# A nanobody against a helix and loop of a bacterial tyrosine phosphatase

A mostly polar surface poses an awkward problem for a binder, because every charge or hydroxyl it covers gives up water and needs a partner in return. This site on a protein-tyrosine-phosphatase from a Flavobacteriaceae bacterium was such a surface. A helix displayed a histidine and lysines around a small aliphatic patch, and the following loop offered asparagine, aspartate, threonine, serine and arginine.

Target sequence: MRNRILIVCLGNICRSPLAQGIFESYVTEKDILIDSAATSNYHQNASPDHRSIKVGLKHNIDITSQRSRQIKASDFYDFNEIYAVDQSVFETLLKLAPKKEFKHKVKMIDNRDVHDPYYGNEDDFEAVFQHLDSCIQKLIS

Starting nanobody (VHH), 115 residues: EVQLVESGGGLVQAGESLRLSCAASGSDGPIEVMGWYRQPPGKQREGVAAILENDEEAYAESVKGRFAISKANAKNTVYLQMNSLRPEDTAVYYCKVIEDAVEYWGQGTQVTVSS

Backbone model:
Amino acid sequence: MRNRILIVCLGNICRSPLAQGIFESYVTEKDILIDSAATSNYHQNASPDHRSIKVGLKHNIDITSQRSRQIKASDFYDFNEIYAVDQSVFETLLKLAPKKEFKHKVKMIDNRDVHDPYYGNEDDFEAVFQHLDSCIQKLIS
Amino acid sequence: EVQLVESGGGLVQAGESLRLSCAASGSDGPIEVMGWYRQPPGKQREGVAAILENDEEAYAESVKGRFAISKANAKNTVYLQMNSLRPEDTAVYYCKVIEDAVEYWGQGTQVTVSS
């Protein structure tokens, strides 16, 4: 059986696409499935934010084929671990879990929030990349 | 559906330039991203440069300032101008396009940089 990991942020265009790409770069030969999703419906079937694509490529992470989607109830059945990038997403996921027994699958990706860079600049996207890279390295070790 | 044809590879000496081209045909809709990737000998494929829908350019750190990506206005053709080539740029270079979240890849063109 493959381990199935879902990474969730508000919009699935900035933070969780990068997190998915970084995760995939570390587990290329493993029997592990990585996906990402949003808590909101703000962006449906959208490409990642161009600034996330740029910072990804700078660090040799290709996220260009990803498309945004909203998390579904079936995701709580299909994924073994569901990571929230910040506290607000974490709390929303706990409310969305269709059964109380799935709440143990919902975890924070790091002890502190991954900053939402949407209204930021290139330095904010670089900081988000470095934060995600660091916490993902800890998760796979 | 989409077919990609790369050209322009070859053998050059360090410090020289090459220009790669990639023509896309058979597209049924808008092409979202056009880009170049490379596979060095014995290594995994890595990203080099891409042109995004808003015409923004993205580069791998290792090629920034030496390589320039561009596209031809009417032809669904993307170019990679490679200047100041180094032996570590030796690789098979692949064109990639994204159409409706589907990746399409060319067959690759060999670039060899001798010292």

The structures and binding outcomes described here were all computed, with no affinity measurement behind them. Residues are numbered sequentially along each chain, not by an antibody scheme.

In the starting model, the binder's CDR2 lay against the target helix, from His50 to Leu57. CDR1, CDR3 and part of the framework met the target loop, from Asn60 to Arg67. At each step a script mutated the running best, and the variant was compared with it.

## CDR1 and the CDR2 contact with target His50

The first step was V33T in CDR1, where the binder's valine rested against target Thr64. The predicted effect of this variant was to improve binding over the starting design, and it became the running best. The new threonine, similar in shape but with a hydroxyl in place of a methyl, only grazed target Thr64. A more polar side chain may have suited these surroundings, although no new hydrogen bond appeared to account for the gain.

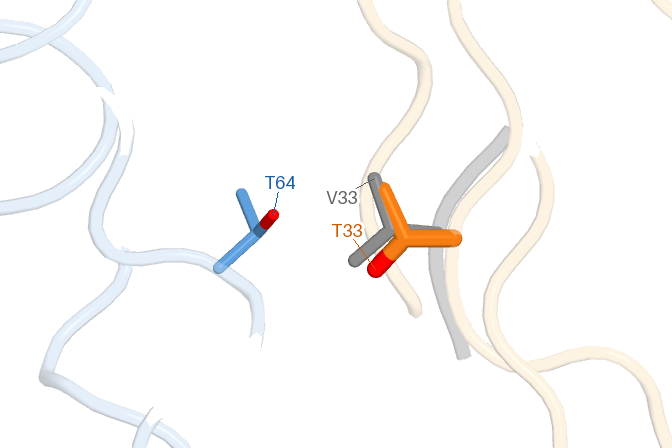
V33T beside target Thr64, with the old side chain in gray, the new one in orange and target residues in blue. Dashes in these pictures mark polar contacts in a single prediction; the text counts only contacts that most of the models share.

Next came E53D in CDR2, where the glutamate made only glancing contact with target Ser47 and His50. Applied to this binder, the mutation was predicted to be beneficial, and it was carried forward. Binder Asp53 formed a hydrogen bond with target His50. Since the charge was unchanged, the likely reason was geometry: a side chain shorter by one methylene placed its carboxylate where the imidazole could use it, with less flexibility to lose.

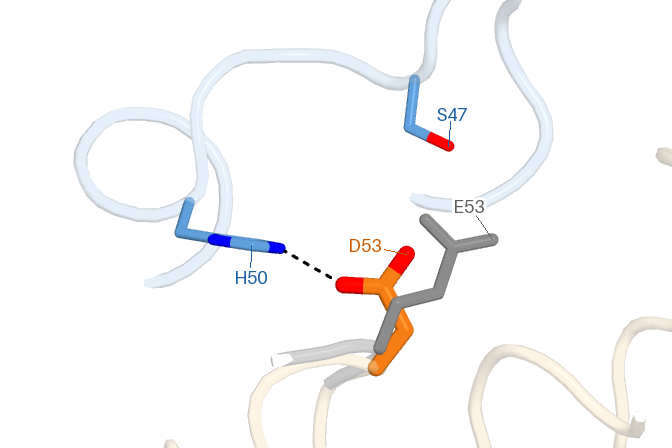
E53D with target Ser47 and His50.

Consider P30I, at a CDR1 proline with no persistent contact with the target. Relative to the running best, the computed affinity was neither raised nor lowered, so the proline stayed. The isoleucine found no partner either, which suggested that this position lay outside the working interface.

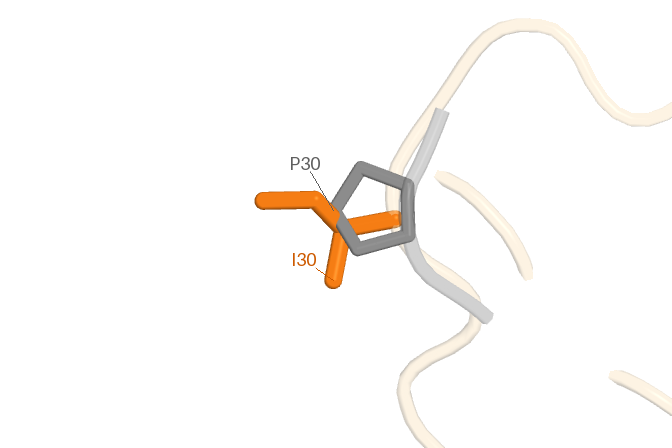
P30I, with no target residue near enough to be drawn.

The following step combined L52Y and D53P. Binder Leu52 had lain against target His50 and Ile53, while binder Asp53 held its hydrogen bond to that histidine. After these mutations the binder was expected to bind far more loosely, and the pair was discarded. The variant could not be placed reliably on the target, leaving no new contacts to read. Tyrosine may have been too large for the leucine's place, and proline both removed a carboxylate and constrained the backbone, but their effects could not be separated.

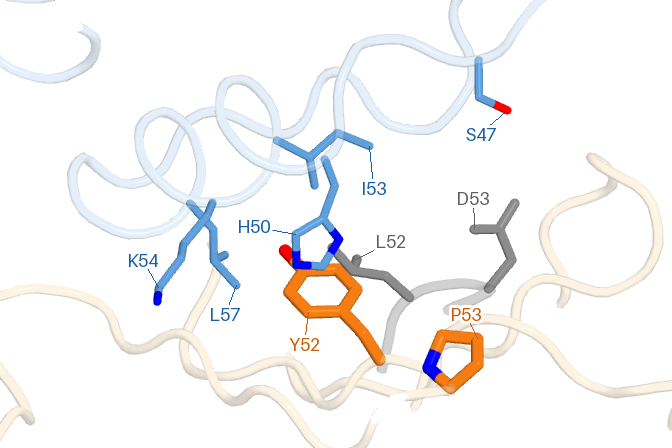
L52Y and D53P with target Ser47, His50, Ile53, Lys54 and Leu57.

## CDR3 along the target loop

D28I and E103D were made together. The binder's Asp28, in CDR1, had no lasting target contact, whereas its Glu103, in CDR3, leaned on target Ser65 and hydrogen-bonded to it. What this variant did to modelled binding was improve it, and both mutations entered the running best.

Binder Ile28 remained without a partner, and binder Asp103 kept the hydrogen bond but not the packing. Elsewhere, binder Lys96 gained a hydrogen bond to target Ser65. Target Asn60 picked up packing from binder Glu46 and a bond between its main chain and that of binder Gly47, while binder Ala101 eased away from target Arg67. The shorter acid may have let the interface settle differently along the loop, but neither mutation was tested alone.

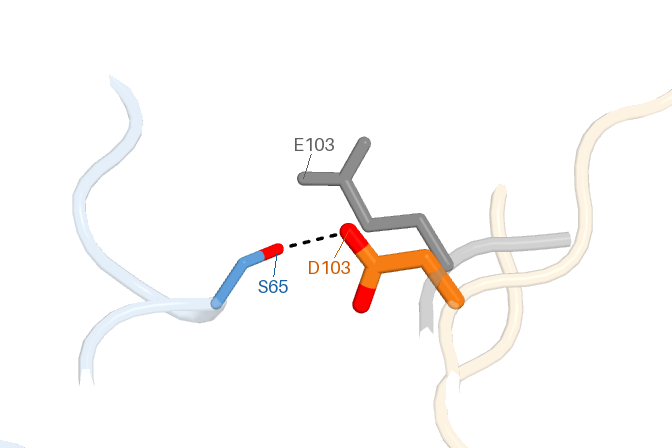
E103D with target Ser65.

A101S added a hydroxyl to a CDR3 alanine that now only brushed target Arg67. In this binder it was predicted to be neutral for binding, and it was not kept. The serine did hydrogen-bond to the arginine, and binder Ile98 gained packing against target Ser65. A hydrogen bond at an interface edge often does little more than replace one to water, which may have been the case here.

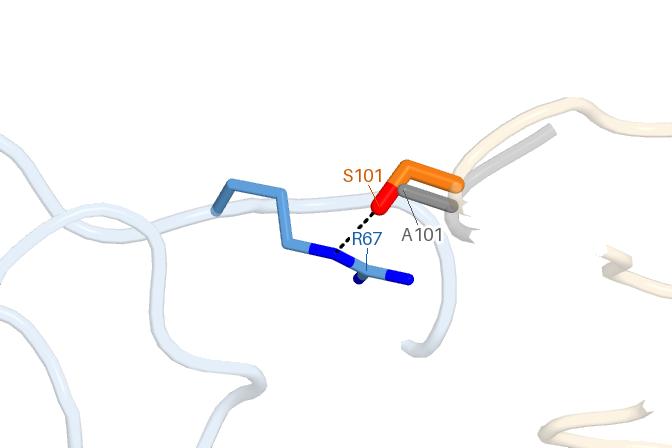
A101S with target Arg67.

## Charged and nonpolar contacts across the helix and loop

Take D53F, which put an aromatic ring in place of the binder aspartate bonded to target His50. The predicted affinity was lowered, and the aspartate was retained. The phenylalanine scarcely reached the histidine, and neighbouring binder Asn54 lost both its hydrogen bond and its packing there. Binder Glu56 gained a hydrogen bond to the same histidine, apparently without making up the loss. The aspartate thus seemed to support a small polar network that extended beyond its own contact.

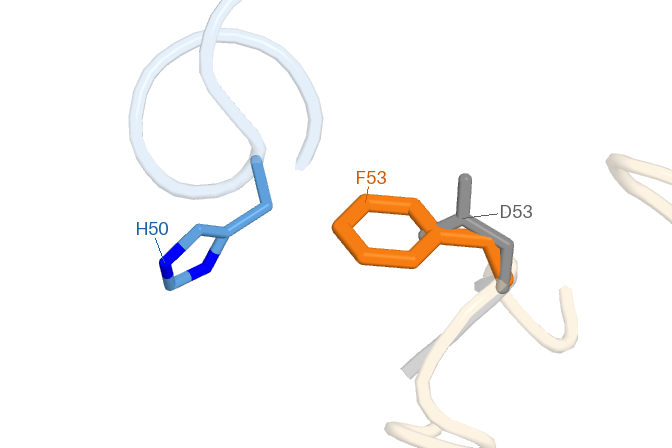
D53F with target His50.

E56G and K96N then changed both halves of the interface. Binder Glu56 had formed a salt bridge with target Lys54 on the helix, and binder Lys96 had paired with target Asp62 while hydrogen-bonding to target Thr64 and Ser65. After this step, binding was predicted to be far weaker, and the running best stood. No dependable arrangement of the complex emerged. Neither glycine nor asparagine could replace an ion pair, a plausible cause, although this step did not show how the cost was shared.

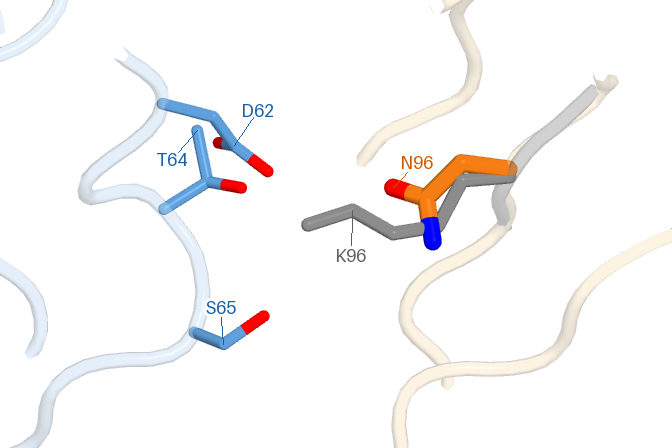
K96N with target Asp62, Thr64 and Ser65, the variant superimposed on the earlier design's pose.

E56Q exchanged the binder carboxylate paired with target Lys54 for an amide of nearly the same size. Its computed effect, relative to the running best, was to reduce binding greatly, and it was dropped. The glutamine only skimmed target His50 and Lys54, and the bond between the main chains of binder Gly47 and target Asn60 was lost as well. With length and polarity largely preserved, the missing negative charge was the most likely explanation.

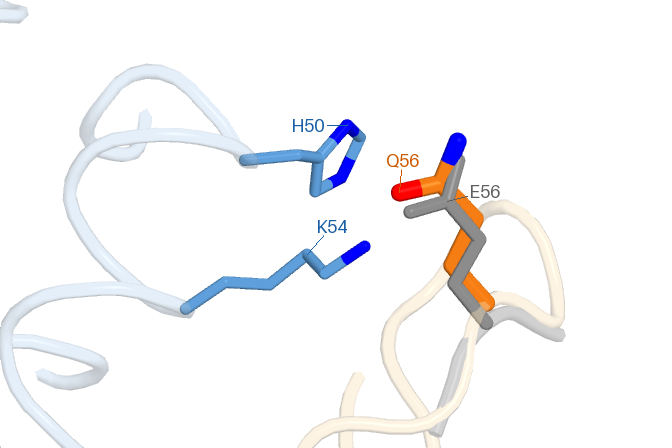
E56Q with target His50 and Lys54.

D53L replaced the binder aspartate hydrogen-bonded to target His50 with a similarly branched but nonpolar side chain. Applied to the running best, it was predicted to be detrimental and was set aside. The leucine made no consistent target contact, and binder Asn54 again let go of the histidine. Binder Glu56 gained a hydrogen bond to target His50 and packing against target Lys54, and binder Ala101 returned to target Arg67. That leucine and phenylalanine disturbed the same contacts pointed to the loss of the short polar group more than to aromatic bulk.

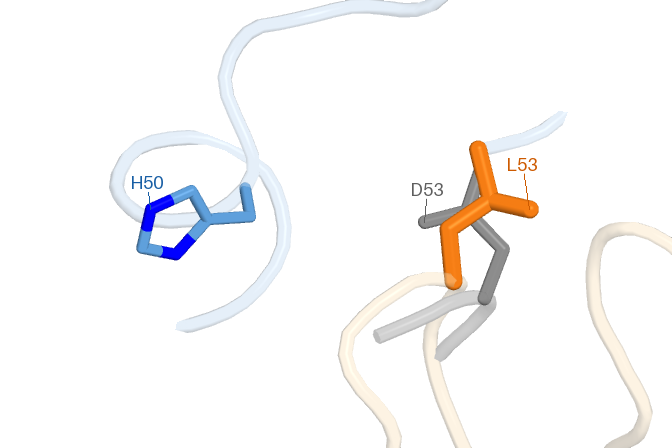
D53L with target His50.

Now consider A58G with I98D. The binder's Ala58 had nestled against target Lys54 and Leu57, and its Ile98 against target Thr64. The modelled affinity was sharply lowered, and neither mutation was kept. The variant had no well-defined position on the target. Both changes removed nonpolar surface, and the aspartate may also have put a charge where it was costly to strip of water. Either mutation, or both, could have been responsible.

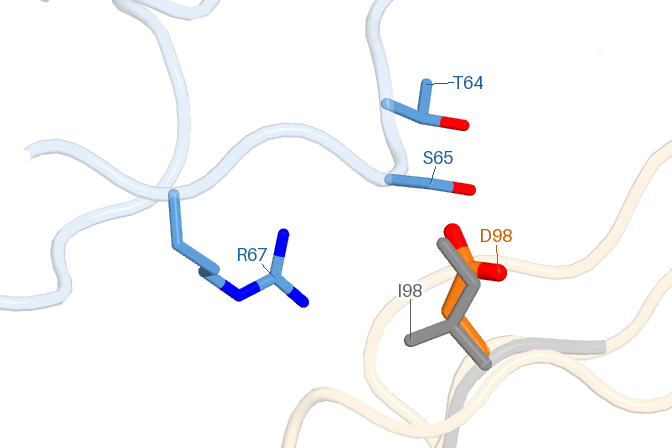
I98D with target Thr64, Ser65 and Arg67, the variant superimposed on the earlier design's pose.

## CDR2 along the helix face

Y59I changed a CDR2 tyrosine that lay only lightly against target Leu57 and Lys58. After this mutation the binder was expected to bind more tightly, and the variant became the running best. The isoleucine touched the same residues just as lightly, but binder Ser62, in the adjoining framework, gained a hydrogen bond to target Asn60. The direct contacts did not explain the improvement. A beta-branched residue might have adjusted the strand and the turn that followed it.

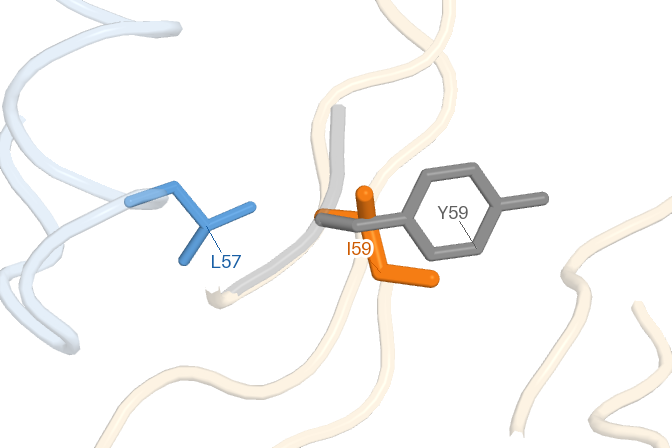
Y59I with target Leu57.

L52Q put an amide where the binder's leucine sat against target His50 and Ile53. What this did to predicted binding was reduce it severely, so the leucine stayed. The model no longer gave a trustworthy docking. This single mutation suggested that the site needed a nonpolar partner here, since glutamine would have brought a group that needs hydrogen bonds against an aliphatic surface. The earlier tyrosine variant was compatible with a preference for a modest aliphatic side chain, though its accompanying proline clouded the comparison.

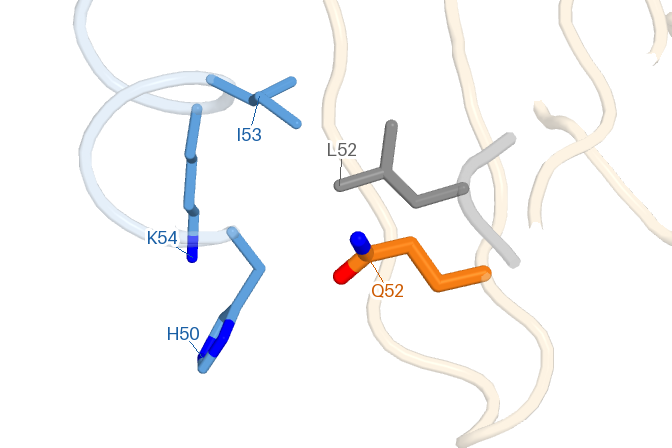
L52Q with target His50, Ile53 and Lys54.

The next step paired E56D with A58S, shortening the binder acid that bridged to target Lys54 and adding a hydroxyl to the alanine lodged against target Lys54 and Leu57. Together they were predicted to be detrimental to binding, and they were not adopted. The serine kept the alanine's packing, but the aspartate hardly reached the lysine and the salt bridge was gone. The shorter reach, the hydroxyl beside a nonpolar patch, or their combination could have caused the decline.

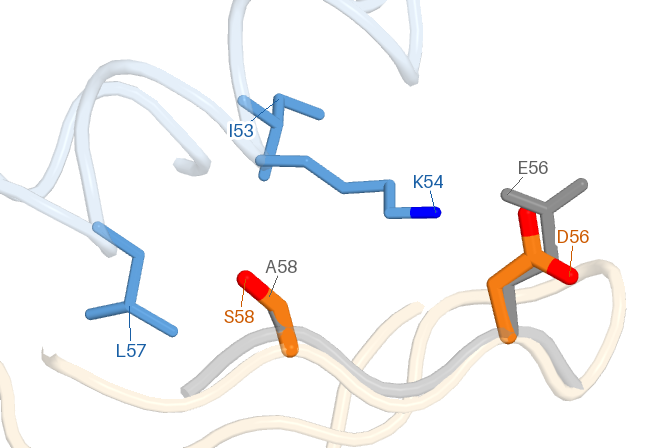
A58S and E56D with target Ile53, Lys54 and Leu57.

## The salt bridges to target Asp62, Lys54 and Arg67

Take I59M together with K96R. Binder Ile59 had grazed target Leu57 and Lys58, and binder Lys96 had engaged target Asp62, Thr64 and Ser65. Relative to the running best, the computed affinity was much lower, and the pair was rejected.

Methionine and arginine each reproduced the contacts of the residue they replaced, and binder Tyr37 even regained a hydrogen bond to target Asp62. However, binder Thr33 lost the packing it had by then acquired against target Thr64, and target Asn60 lost its hydrogen bond to binder Ser62 and its main-chain pairing with binder Gly47. The larger arginine may have displaced the binder along the loop, or methionine may have undone the indirect benefit of isoleucine.

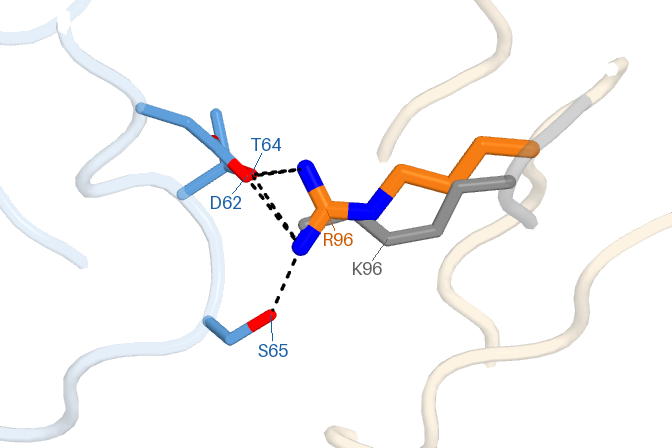
K96R with target Asp62, Thor64 and Ser65.

E56D was then made alone, at the binder glutamate paired with target Lys54. After it, the binder was expected to bind much as before, and the glutamate was left in place. This time the aspartate kept the salt bridge. Set beside the glutamine result, this argued that charge mattered more than length. It also implicated A58S in the earlier decline, either by itself or in combination with the shorter acid.

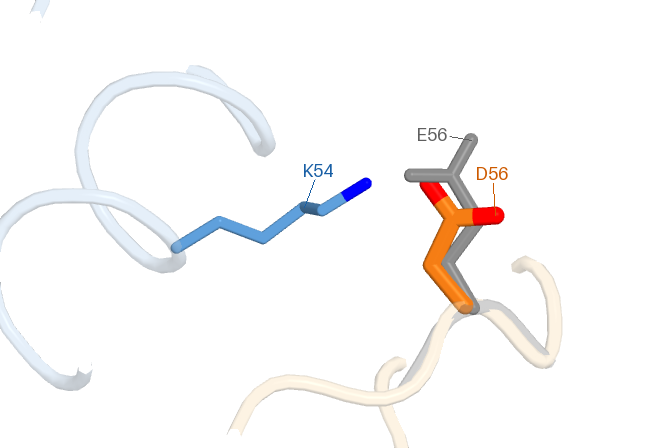
E56D with target Lys54.

E32Q neutralized the CDR1 glutamate that formed a salt bridge with target Arg67. What it did to predicted binding was essentially nothing, and the running best was unchanged. The glutamine kept only a marginal contact with the arginine. This ion pair perhaps earned little more than it cost in lost hydration, in contrast to the one at binder position 56, where the same substitution had been so damaging.

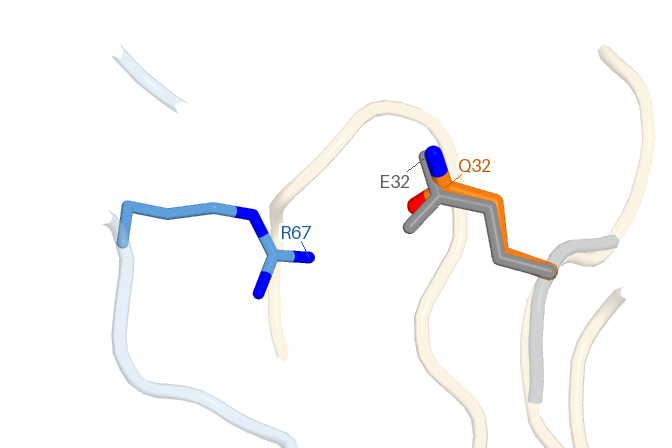
E32Q with target Arg67.

## The whole interface

The best design overall carried D28I, V33T, E53D, Y59I and E103D. It was predicted to bind far better than the starting nanobody, and its interface was modelled with confidence.

Final sequence: EVQLVESGGGLVQAGESLRLSCAASGSIGPIETMGWYRQPPGKQREGVAAILDNDEEAIAESVKGRFAISKANAKNTVYLQMNSLRPEDTAVYYCKVIEDAVDYWGQGTQVTVSS

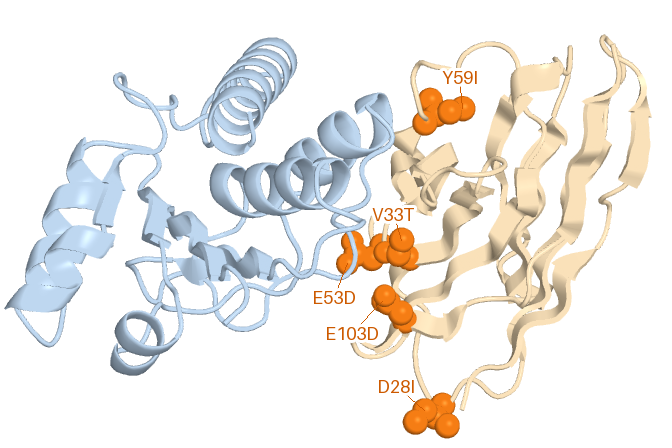
The whole final complex, with the target in pale blue, the binder in pale orange and the side chains that differ from the start as orange spheres.

Along the helix, the predictions favored a binder with aliphatic Leu52 against target His50 and Ile53, and a negative charge at binder position 56, from either glutamate or aspartate, facing target Lys54. Glutamine was very costly at both positions. At binder position 53, aspartate suited target His50 better than glutamate or the hydrophobic residues tried. The binder's small Ala58 appeared worth keeping against target Lys54 and Leu57, though it was changed only in pairs, and its Ile59 was preferred to tyrosine despite little direct contact.

Along the loop, the favored arrangement had binder Lys96 meeting target Asp62, Thr64 and Ser65, binder Thr33 and Ile98 against target Thr64, binder Asp103 bonded to target Ser65, and the framework close to target Asn60. The evidence for binder positions 96, 98 and 103 came only from paired mutations. Making or breaking contacts with target Arg67 mattered little. Overall, the predictions favored compact side chains that kept the polar networks intact, and weighed against removing the charge opposite target Lys54, putting polar groups in place of the nonpolar contacts, or replacing the aspartate at target His50 with a hydrophobic residue.